# Fitting a helical minibinder to RcsB

This site on RcsB, a transcriptional regulatory protein from Escherichia coli, poses a problem of mixed chemistry. Hydrophobic side chains and a glycine share a helix with charged residues, and nearby loops are partly polar. A binder has to cover the greasy surface without stranding polar groups away from water.

Target sequence: MNNMNVIIADDHPIVLFGIRKSLEQIEWVNVVGEFEDSTALINNLPKLDAHVLITDLSMPGDKYGDGITLIKYIKRHFPSLSIIVLTMNNNPAILSAVLDLDIEGIVLKQGAPTDLPKALAALQKGKKFTPESVSRLLEKISAGGYGDKRLSPKESEVLRLFAEGFLVTEIAKKLNRSIKTISSQKKSAMMKLGVENDIALLNYLSSVTLSPADKD

Starting 82-residue minibinder: SIDEIANSLRTEKDFYDGIDELIKIAKYELANHANTQKQKDDFRELIRLSKRLRSKPANDETIFQLHWLLRAAKFLIAEANQ

Here is the predicted structure of the unmutated complex.
């Protein structure tokens, strides 16, 4: 069994530590890099003999972004690198969009402790891995109701600033509205778009515009 | 025990109490069972990360992070007590 060189990317040091300790239980896995932002990840990828990237969808990195935008960039510039997404995001729209990127696996952080080892074992055999919990979420979603894009002017304004990287507190200050008002407007826009969380929202917004890395 | 902490996380108080108990366990293991430099470094890192987590608000993400720390702690304790 050949050793598998793995890189882990997540902006939470606790998650990096936990993943590394979990993977150390697997004799044929070597963790060769850990990164907390996408700029450090991308800049170091050419220097590492990595076979697999295990990445969260959300992390800082001004140059390369995160989420679906980052994965597209990696697939284009590092086509031999296998990608497993490890995420807390159980939003079906986001999970579906990530699976459409032809990655090697998707694992929920809140899923079974064995799911990540199973994903790596499947990859050793040249197979993709989608845990049953993710498959059931995708099967249980109804396609109806999602994708209504008739946002109010106020909702569009909030989403534009959110897509530019501003925090809700910063948006509240810029627009002279309460944090509660901005949160409600963002939530209303998310319901109209059929997305349930910030990662899904950011990835939806990225999919309807070109990523900053693609413009370069 | 680590499992008891993980199974009792229901309130904000449980989150902070659980972290405090994890730190106590990790310090005990570091002092009494960690034999290699790697084991000692791992328990020190566990303690450091637990203290960092304690400074954060209790919410779904930080509770999830605590579960990852608890799982890591189980591996470290098992290795040190072999």

Every structure and outcome here was predicted, and none has experimental support. Each variant was made from the running best and compared with it.

## Helix 4 and the target helix

Initially, binder helix 3 lay against the target's Ile14, Phe17 and Lys21, while helix 4 stretched from the target's Met88 loop past Gly18 to Gln25.

Trp68→Tyr/Leu69→Ile/Arg71→Phe/Leu76→Glu was computed to be unfavorable. Tyr68 stayed on the target's Gly18 but exchanged Ile19 and Leu86 for Val15 and Pro113, while Ile69 and Phe71 kept their predecessors' partners. Glu76 lay against target Phe17 and Lys21 without forming a salt bridge, possibly a costly place for a charge.

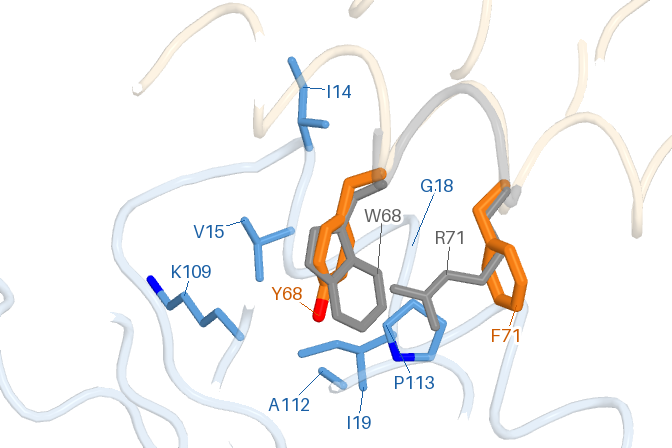
Trp68→Tyr/Arg71→Phe near target Gly18 and Pro113, with old side chains gray, new ones orange and target residues blue. The close-ups each come from a single predicted structure, whose polar contacts are dashed; some don't hold up in repeat predictions, and the text doesn't count them.

With Asp42→Gln/Arg71→Met/Leu76→Gln, the modelled interface deteriorated. Both glutamines hydrogen-bonded to the target's Lys21, and Met71 remained on its Pro113. However, the salt bridges from binder positions 42 and 38 to target Lys21 and Glu24 disappeared, and the new polar contacts may not have compensated.

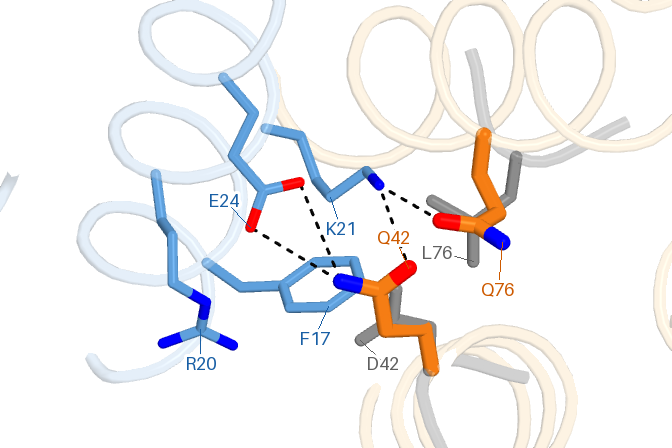
Asp42→Gln/Leu76→Gln beside target Lys21 and Glu24.

Asp60→Glu/Trp68→Phe/Leu76→Met was computed to be slightly favorable and became the running best. Phe68 covered target Val15, Gly18 and Ile19, where glycine's lack of a side chain leaves room for a ring. Flexible Met76 reached target Phe17 as well as Lys21, while Glu60 only grazed Met88. Either hydrophobic replacement could have helped.

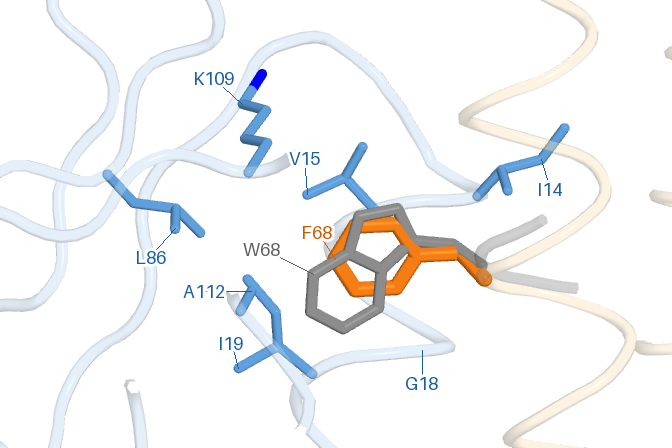
Trp68→Phe among target Val15, Gly18 and Ile19.

Lys27→Glu/Ile63→Val/Arg71→His/Phe75→Leu improved the modelled interface slightly, and all four were carried forward. Binder positions 27 and 63 had no lasting contact with RcsB. His71 stayed on target Pro113, and Leu75 kept Gln25 while giving up Ser22. These contacts did not explain the gain.

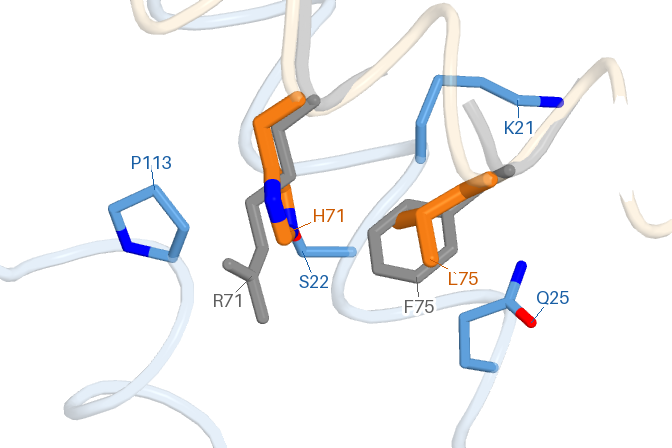
Phe75→Leu/Arg71→His near target Ser22, Gln25 and Pro113.

The combination Gln65→Leu/Ala72→Tyr/Leu75→Trp was computed to be unfavorable. Ala72 had sat against the target's Phe17 and Lys21. Tyrosine left Phe17, spread over Gly18, Ser22 and Pro113, and hydrogen-bonded to the Gly18 backbone. Leu65 added target His12, and Trp75 kept Gln25. Despite the extra contacts, the ring at 72 may have crowded the helices.

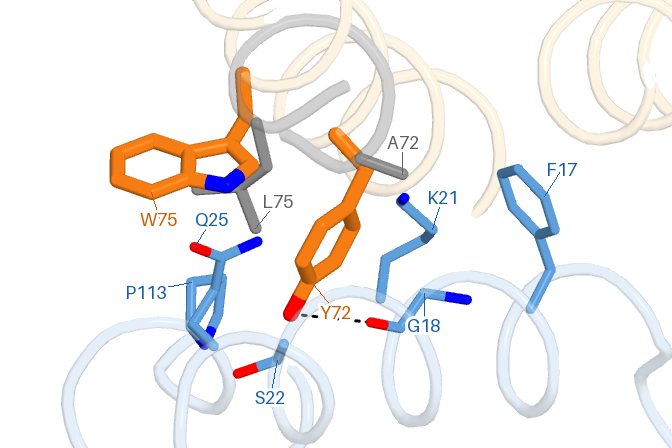
Ala72→Tyr/Leu75→Trp against target Gly18, Lys21 and Gln25.

## The hydrophobic center and neighboring loops

After Glu45→Val/Phe64→Ile/Leu69→Phe/Leu75→Gln, the modelled interface deteriorated. All four positions kept their partners, Phe69 added target Phe17, and Gln75 hydrogen-bonded to target Gln25. The binder's Ala72 lost Phe17, so the larger residue at 69 perhaps disturbed neighboring packing.

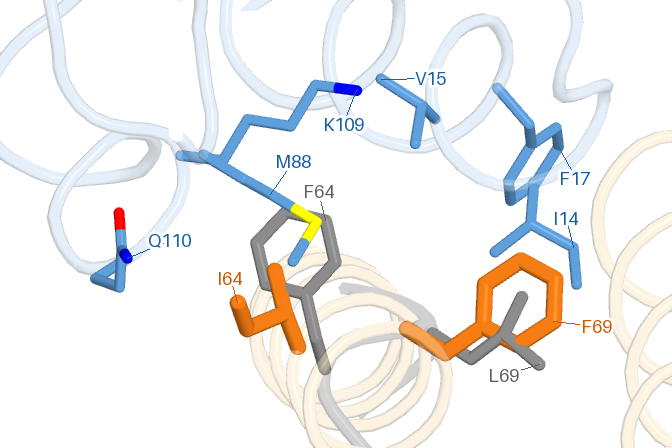
Phe64→Ile/Leu69→Phe near target Ile14, Phe17 and Met88.

Phe68→Gln/Leu69→Tyr/Leu75→Asp was computed to be strongly unfavorable. The binder could no longer be placed reliably, leaving its new contacts unknown. Phe68 and Leu69 had covered target Ile14, Val15, Gly18 and Ile19, a nonpolar patch that probably offers polar groups little in return for shedding water.

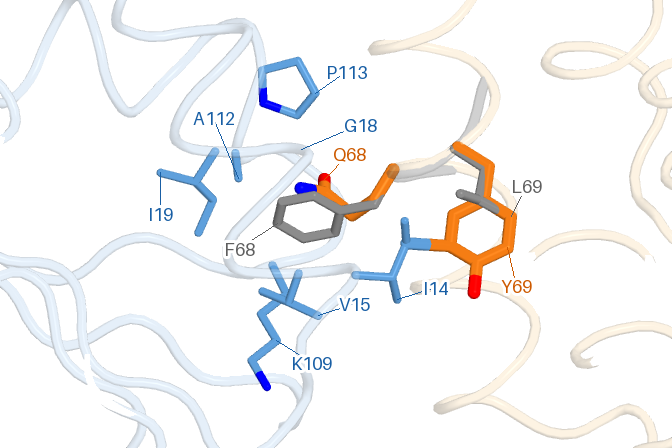
Phe68→Gln/Leu69→Tyr near target Ile14 and Gly18, with the old binder overlaid on the new pose.

With Ser8→Gly/Lys24→Ala/Phe64→Thr, the modelled interface improved, giving a new running best. Thr64 retained the target's Met88 and Lys109 but released Gln110, while the binder's Glu60 now rested against Met88. A small, partly polar residue may suit these loops. Binder positions 8 and 24 made no persistent target contact, though their contribution could not be excluded.

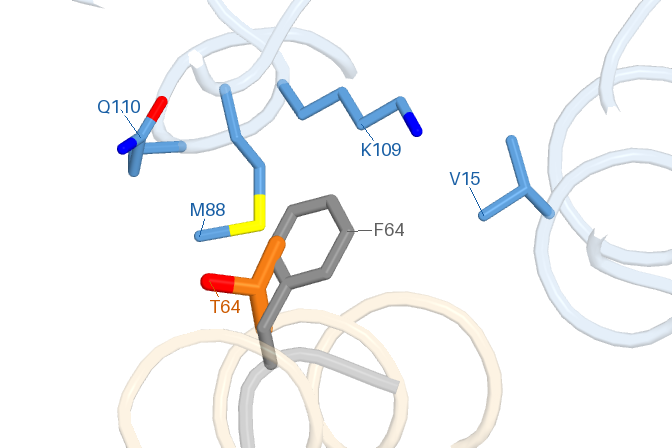
Phe64→Thr beside target Met88, Lys109 and Gln110.

Leu46→Lys/Phe68→Met/Leu75→Asn/Met76→Glu was computed to be unfavorable. Met68 lost the ring's contacts with target Gly18 and Ala112. Glu76 gained a salt bridge to target Lys21 but left Phe17, which now had the binder's charged Lys46 against it. Asn75 stayed on target Gln25. Poorer hydrophobic coverage plausibly outweighed the new ion pair.

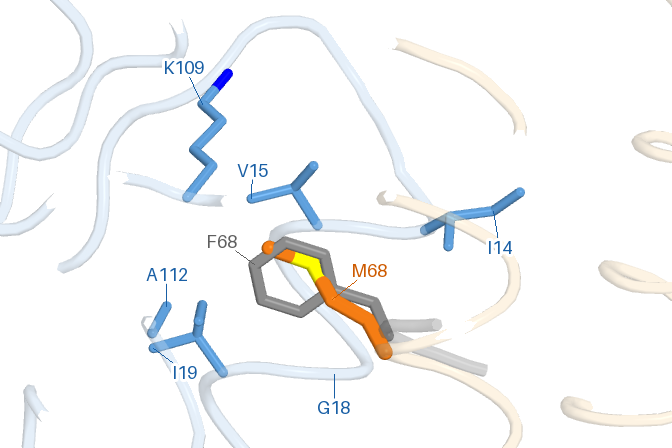
Phe68→Met near target Val15, Gly18 and Ala112.

For Glu60→Ile/Phe68→Ile/Ala72→Asp, the modelled interface deteriorated sharply, and no dependable binding arrangement emerged. Branched isoleucine may have been a poor substitute for the flat ring over target Gly18. Aspartate also brought a charge to where alanine had met target Phe17, but the effects could not be separated.

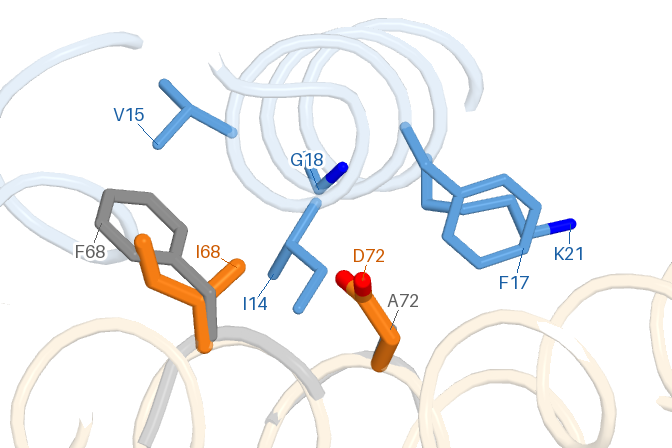
Phe68→Ile/Ala72→Asp near target Phe17 and Gly18, with the old binder overlaid on the new pose.

## Helix 3 and the edges of the site

Lys38→Arg/Arg52→Tyr/Glu61→Tyr/Leu75→His left the modelled interface about the same, so the running best stood. Arg38 preserved the salt bridge to target Glu24 and, like lysine, sat near the positive Arg20 and Lys21. Tyr61 lost the hydrogen bond to target His12, Tyr52 only brushed Ile14, and His75 kept Gln25. These edges appeared tolerant.

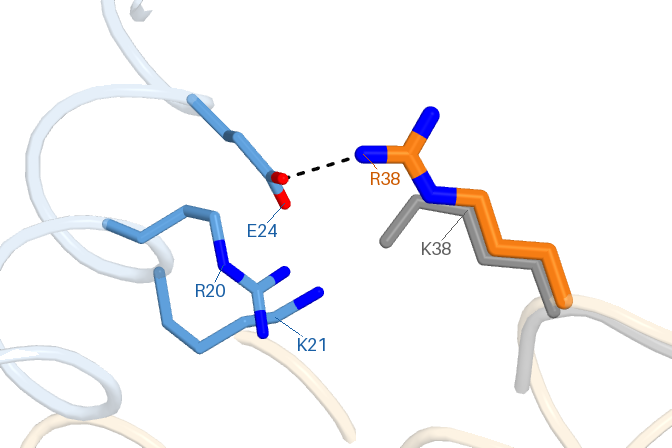
Lys38→Arg beside target Arg20, Lys21 and Glu24.

Leu49→Phe/Arg52→Phe/Glu60→Ile was computed to be roughly neutral and was not kept. Phe49 added target Pro13 to Ile14 and Phe17, while Phe52 scarcely reached the target. Ile60 stayed on target Met88 but could not hydrogen-bond to Gln110. Small gains and losses may have cancelled.

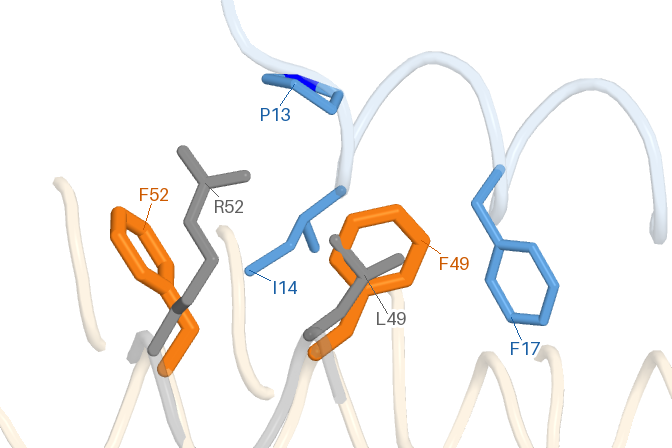
Leu49→Phe/Arg52→Phe near target Pro13, Ile14 and Phe17.

With Arg52→Met/Leu53→Trp/Thr64→Leu/Ala72→Gln, the modelled interface deteriorated greatly. The binder shifted, with Gln72 meeting target Gly18 instead of Phe17 and Lys21, and Trp53 reaching His12 as well as Ile14. Leu64 lost target Lys109 and nearly left Met88, while Met52 had no regular partner. Added bulk at 72 or 53 may have forced the move.

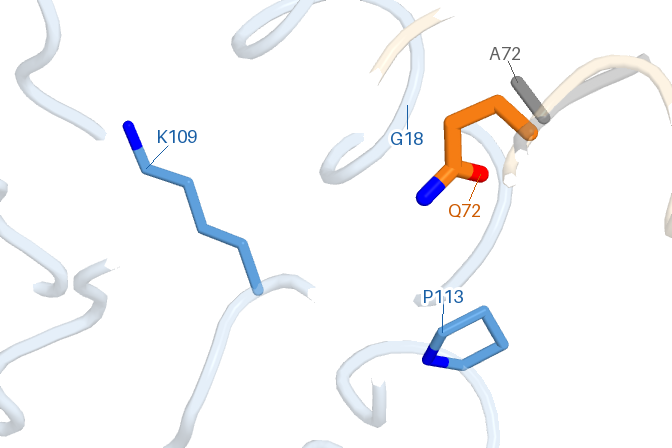
Ala72→Gln near target Gly18, Lys109 and Pro113, with the old binder overlaid on the new pose.

## Around the target's Lys109 loop

Leu53→Phe/Glu61→Arg/Thr64→Asp/Phe68→Met was computed to be unfavorable. Phe53 kept target Ile14, but Arg61 lost His12 and Met88, and Asp64 traded Met88 and Lys109 for Gln110. Met68 again missed target Gly18 and Ala112. Thinner packing on both the loops and the center was a likely cause.

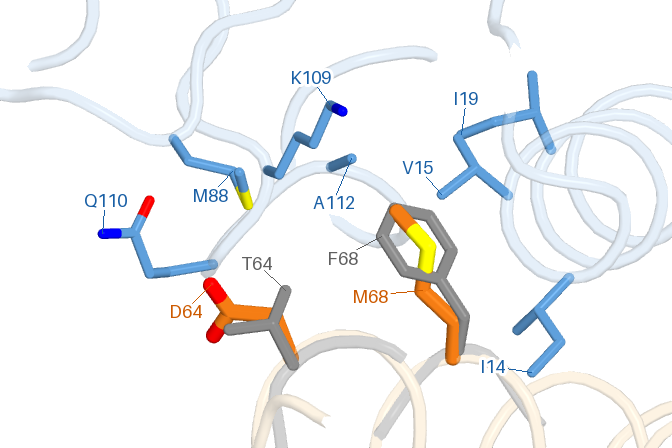
Phe68→Met/Thr64→Asp near target Val15, Met88 and Gln110.

The modelled interface was essentially unchanged by Ala24→Glu/Arg52→Gln/Ala58→Tyr/Phe68→Tyr, which was not retained. Of these residues, only Tyr68 consistently touched the target, lying on Val15, Ile19, Lys109 and Pro113 and hydrogen-bonding to the Lys109 backbone. A ring bearing a hydroxyl seemed acceptable here.

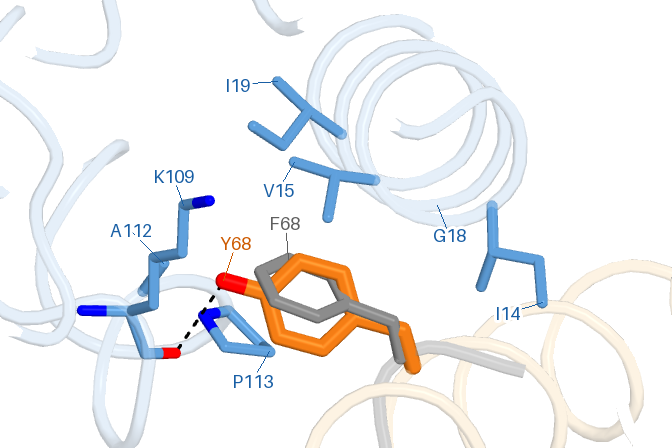
Phe68→Tyr among target Val15, Ile19, Lys109 and Pro113.

## From the charged rim to the center

Asp42→Tyr/Glu61→Ser/Met76→Gln made little computed difference and was set aside. Tyr42 lay on target Phe17 and Lys21, Gln76 hydrogen-bonded to Lys21, and Ser61 hardly reached His12 or Met88. The salt bridges from binder positions 38 and 42 vanished, perhaps offset by aromatic packing and less repulsion around Lys38.

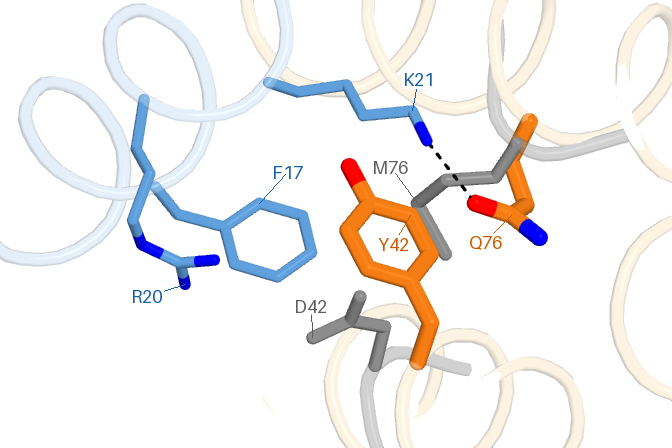
Asp42→Tyr/Met76→Gln beside target Phe17, Arg20 and Lys21.

After Glu29→Tyr/Arg48→Met/Arg52→Lys, the modelled interface held about level, and the running best remained. Arg52 had only skimmed target Pro13, and none of the new side chains engaged RcsB steadily, consistent with the lack of effect.

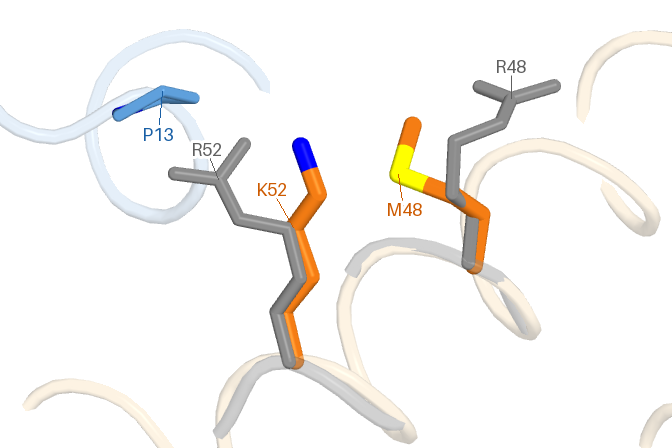
Arg52→Lys/Arg48→Met with target Pro13.

Glu60→Thr/Glu61→Leu/Phe68→Trp was computed to be about neutral and was not adopted. Trp68 covered target Gly18, Ile19, Ala112 and Pro113 and hydrogen-bonded to the Lys109 backbone. Thr60 and Leu61 gave up hydrogen bonds to target Gln110 and His12. New contacts with the target's Leu167, Thr169 and Leu202 came with no net gain.

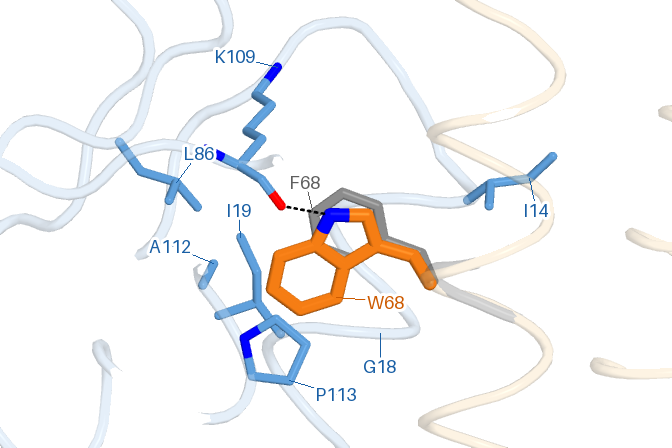
Phe68→Trp near target Gly18, Ile19 and Lys109, with the old binder overlaid on the new pose.

## The whole interface

The best design combined Asp60→Glu/Trp68→Phe/Leu76→Met, Lys27→Glu/Ile63→Val/Arg71→His/Phe75→Leu and Ser8→Gly/Lys24→Ala/Phe64→Thr. Its interface was confidently modelled and was computed to be far more favorable than the starting one.

Final sequence: SIDEIANGLRTEKDFYDGIDELIAIAEYELANHANTQKQKDDFRELIRLSKRLRSKPANEETVTQLHFLLHAAKLMIAEANQ

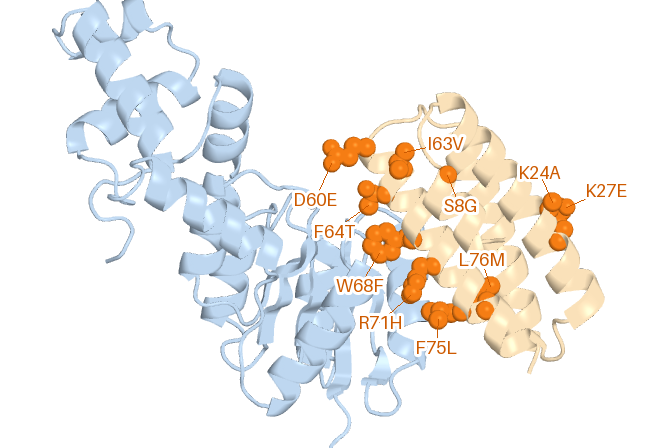
The final complex, with the target pale blue, the binder pale orange and side chains that differ from the start as orange spheres.

Because replacements came in groups, preferences at single positions are inferences. The predictions favor an aromatic ring at binder position 68, by target Val15 and Gly18, with a small alanine at 72. They also favor hydrophobic cover for target Ile14 and Phe17, supplied here by binder Leu46, Leu49, Leu53, Leu69 and Met76.

At the target's Met88 and Lys109, the predictions favor a compact, uncharged residue such as binder Thr64. The rim appears more forgiving: binder Lys38 and Asp42 supplied salt bridges, and Glu60, Glu61 and His71 supplied hydrogen bonds, but several of these could be traded away without a net predicted cost. The choices to avoid, seen only in variants computed to be unfavorable, are a nonaromatic residue at 68, bulk or charge at 72, an aromatic ring at 69 and glutamate at 76.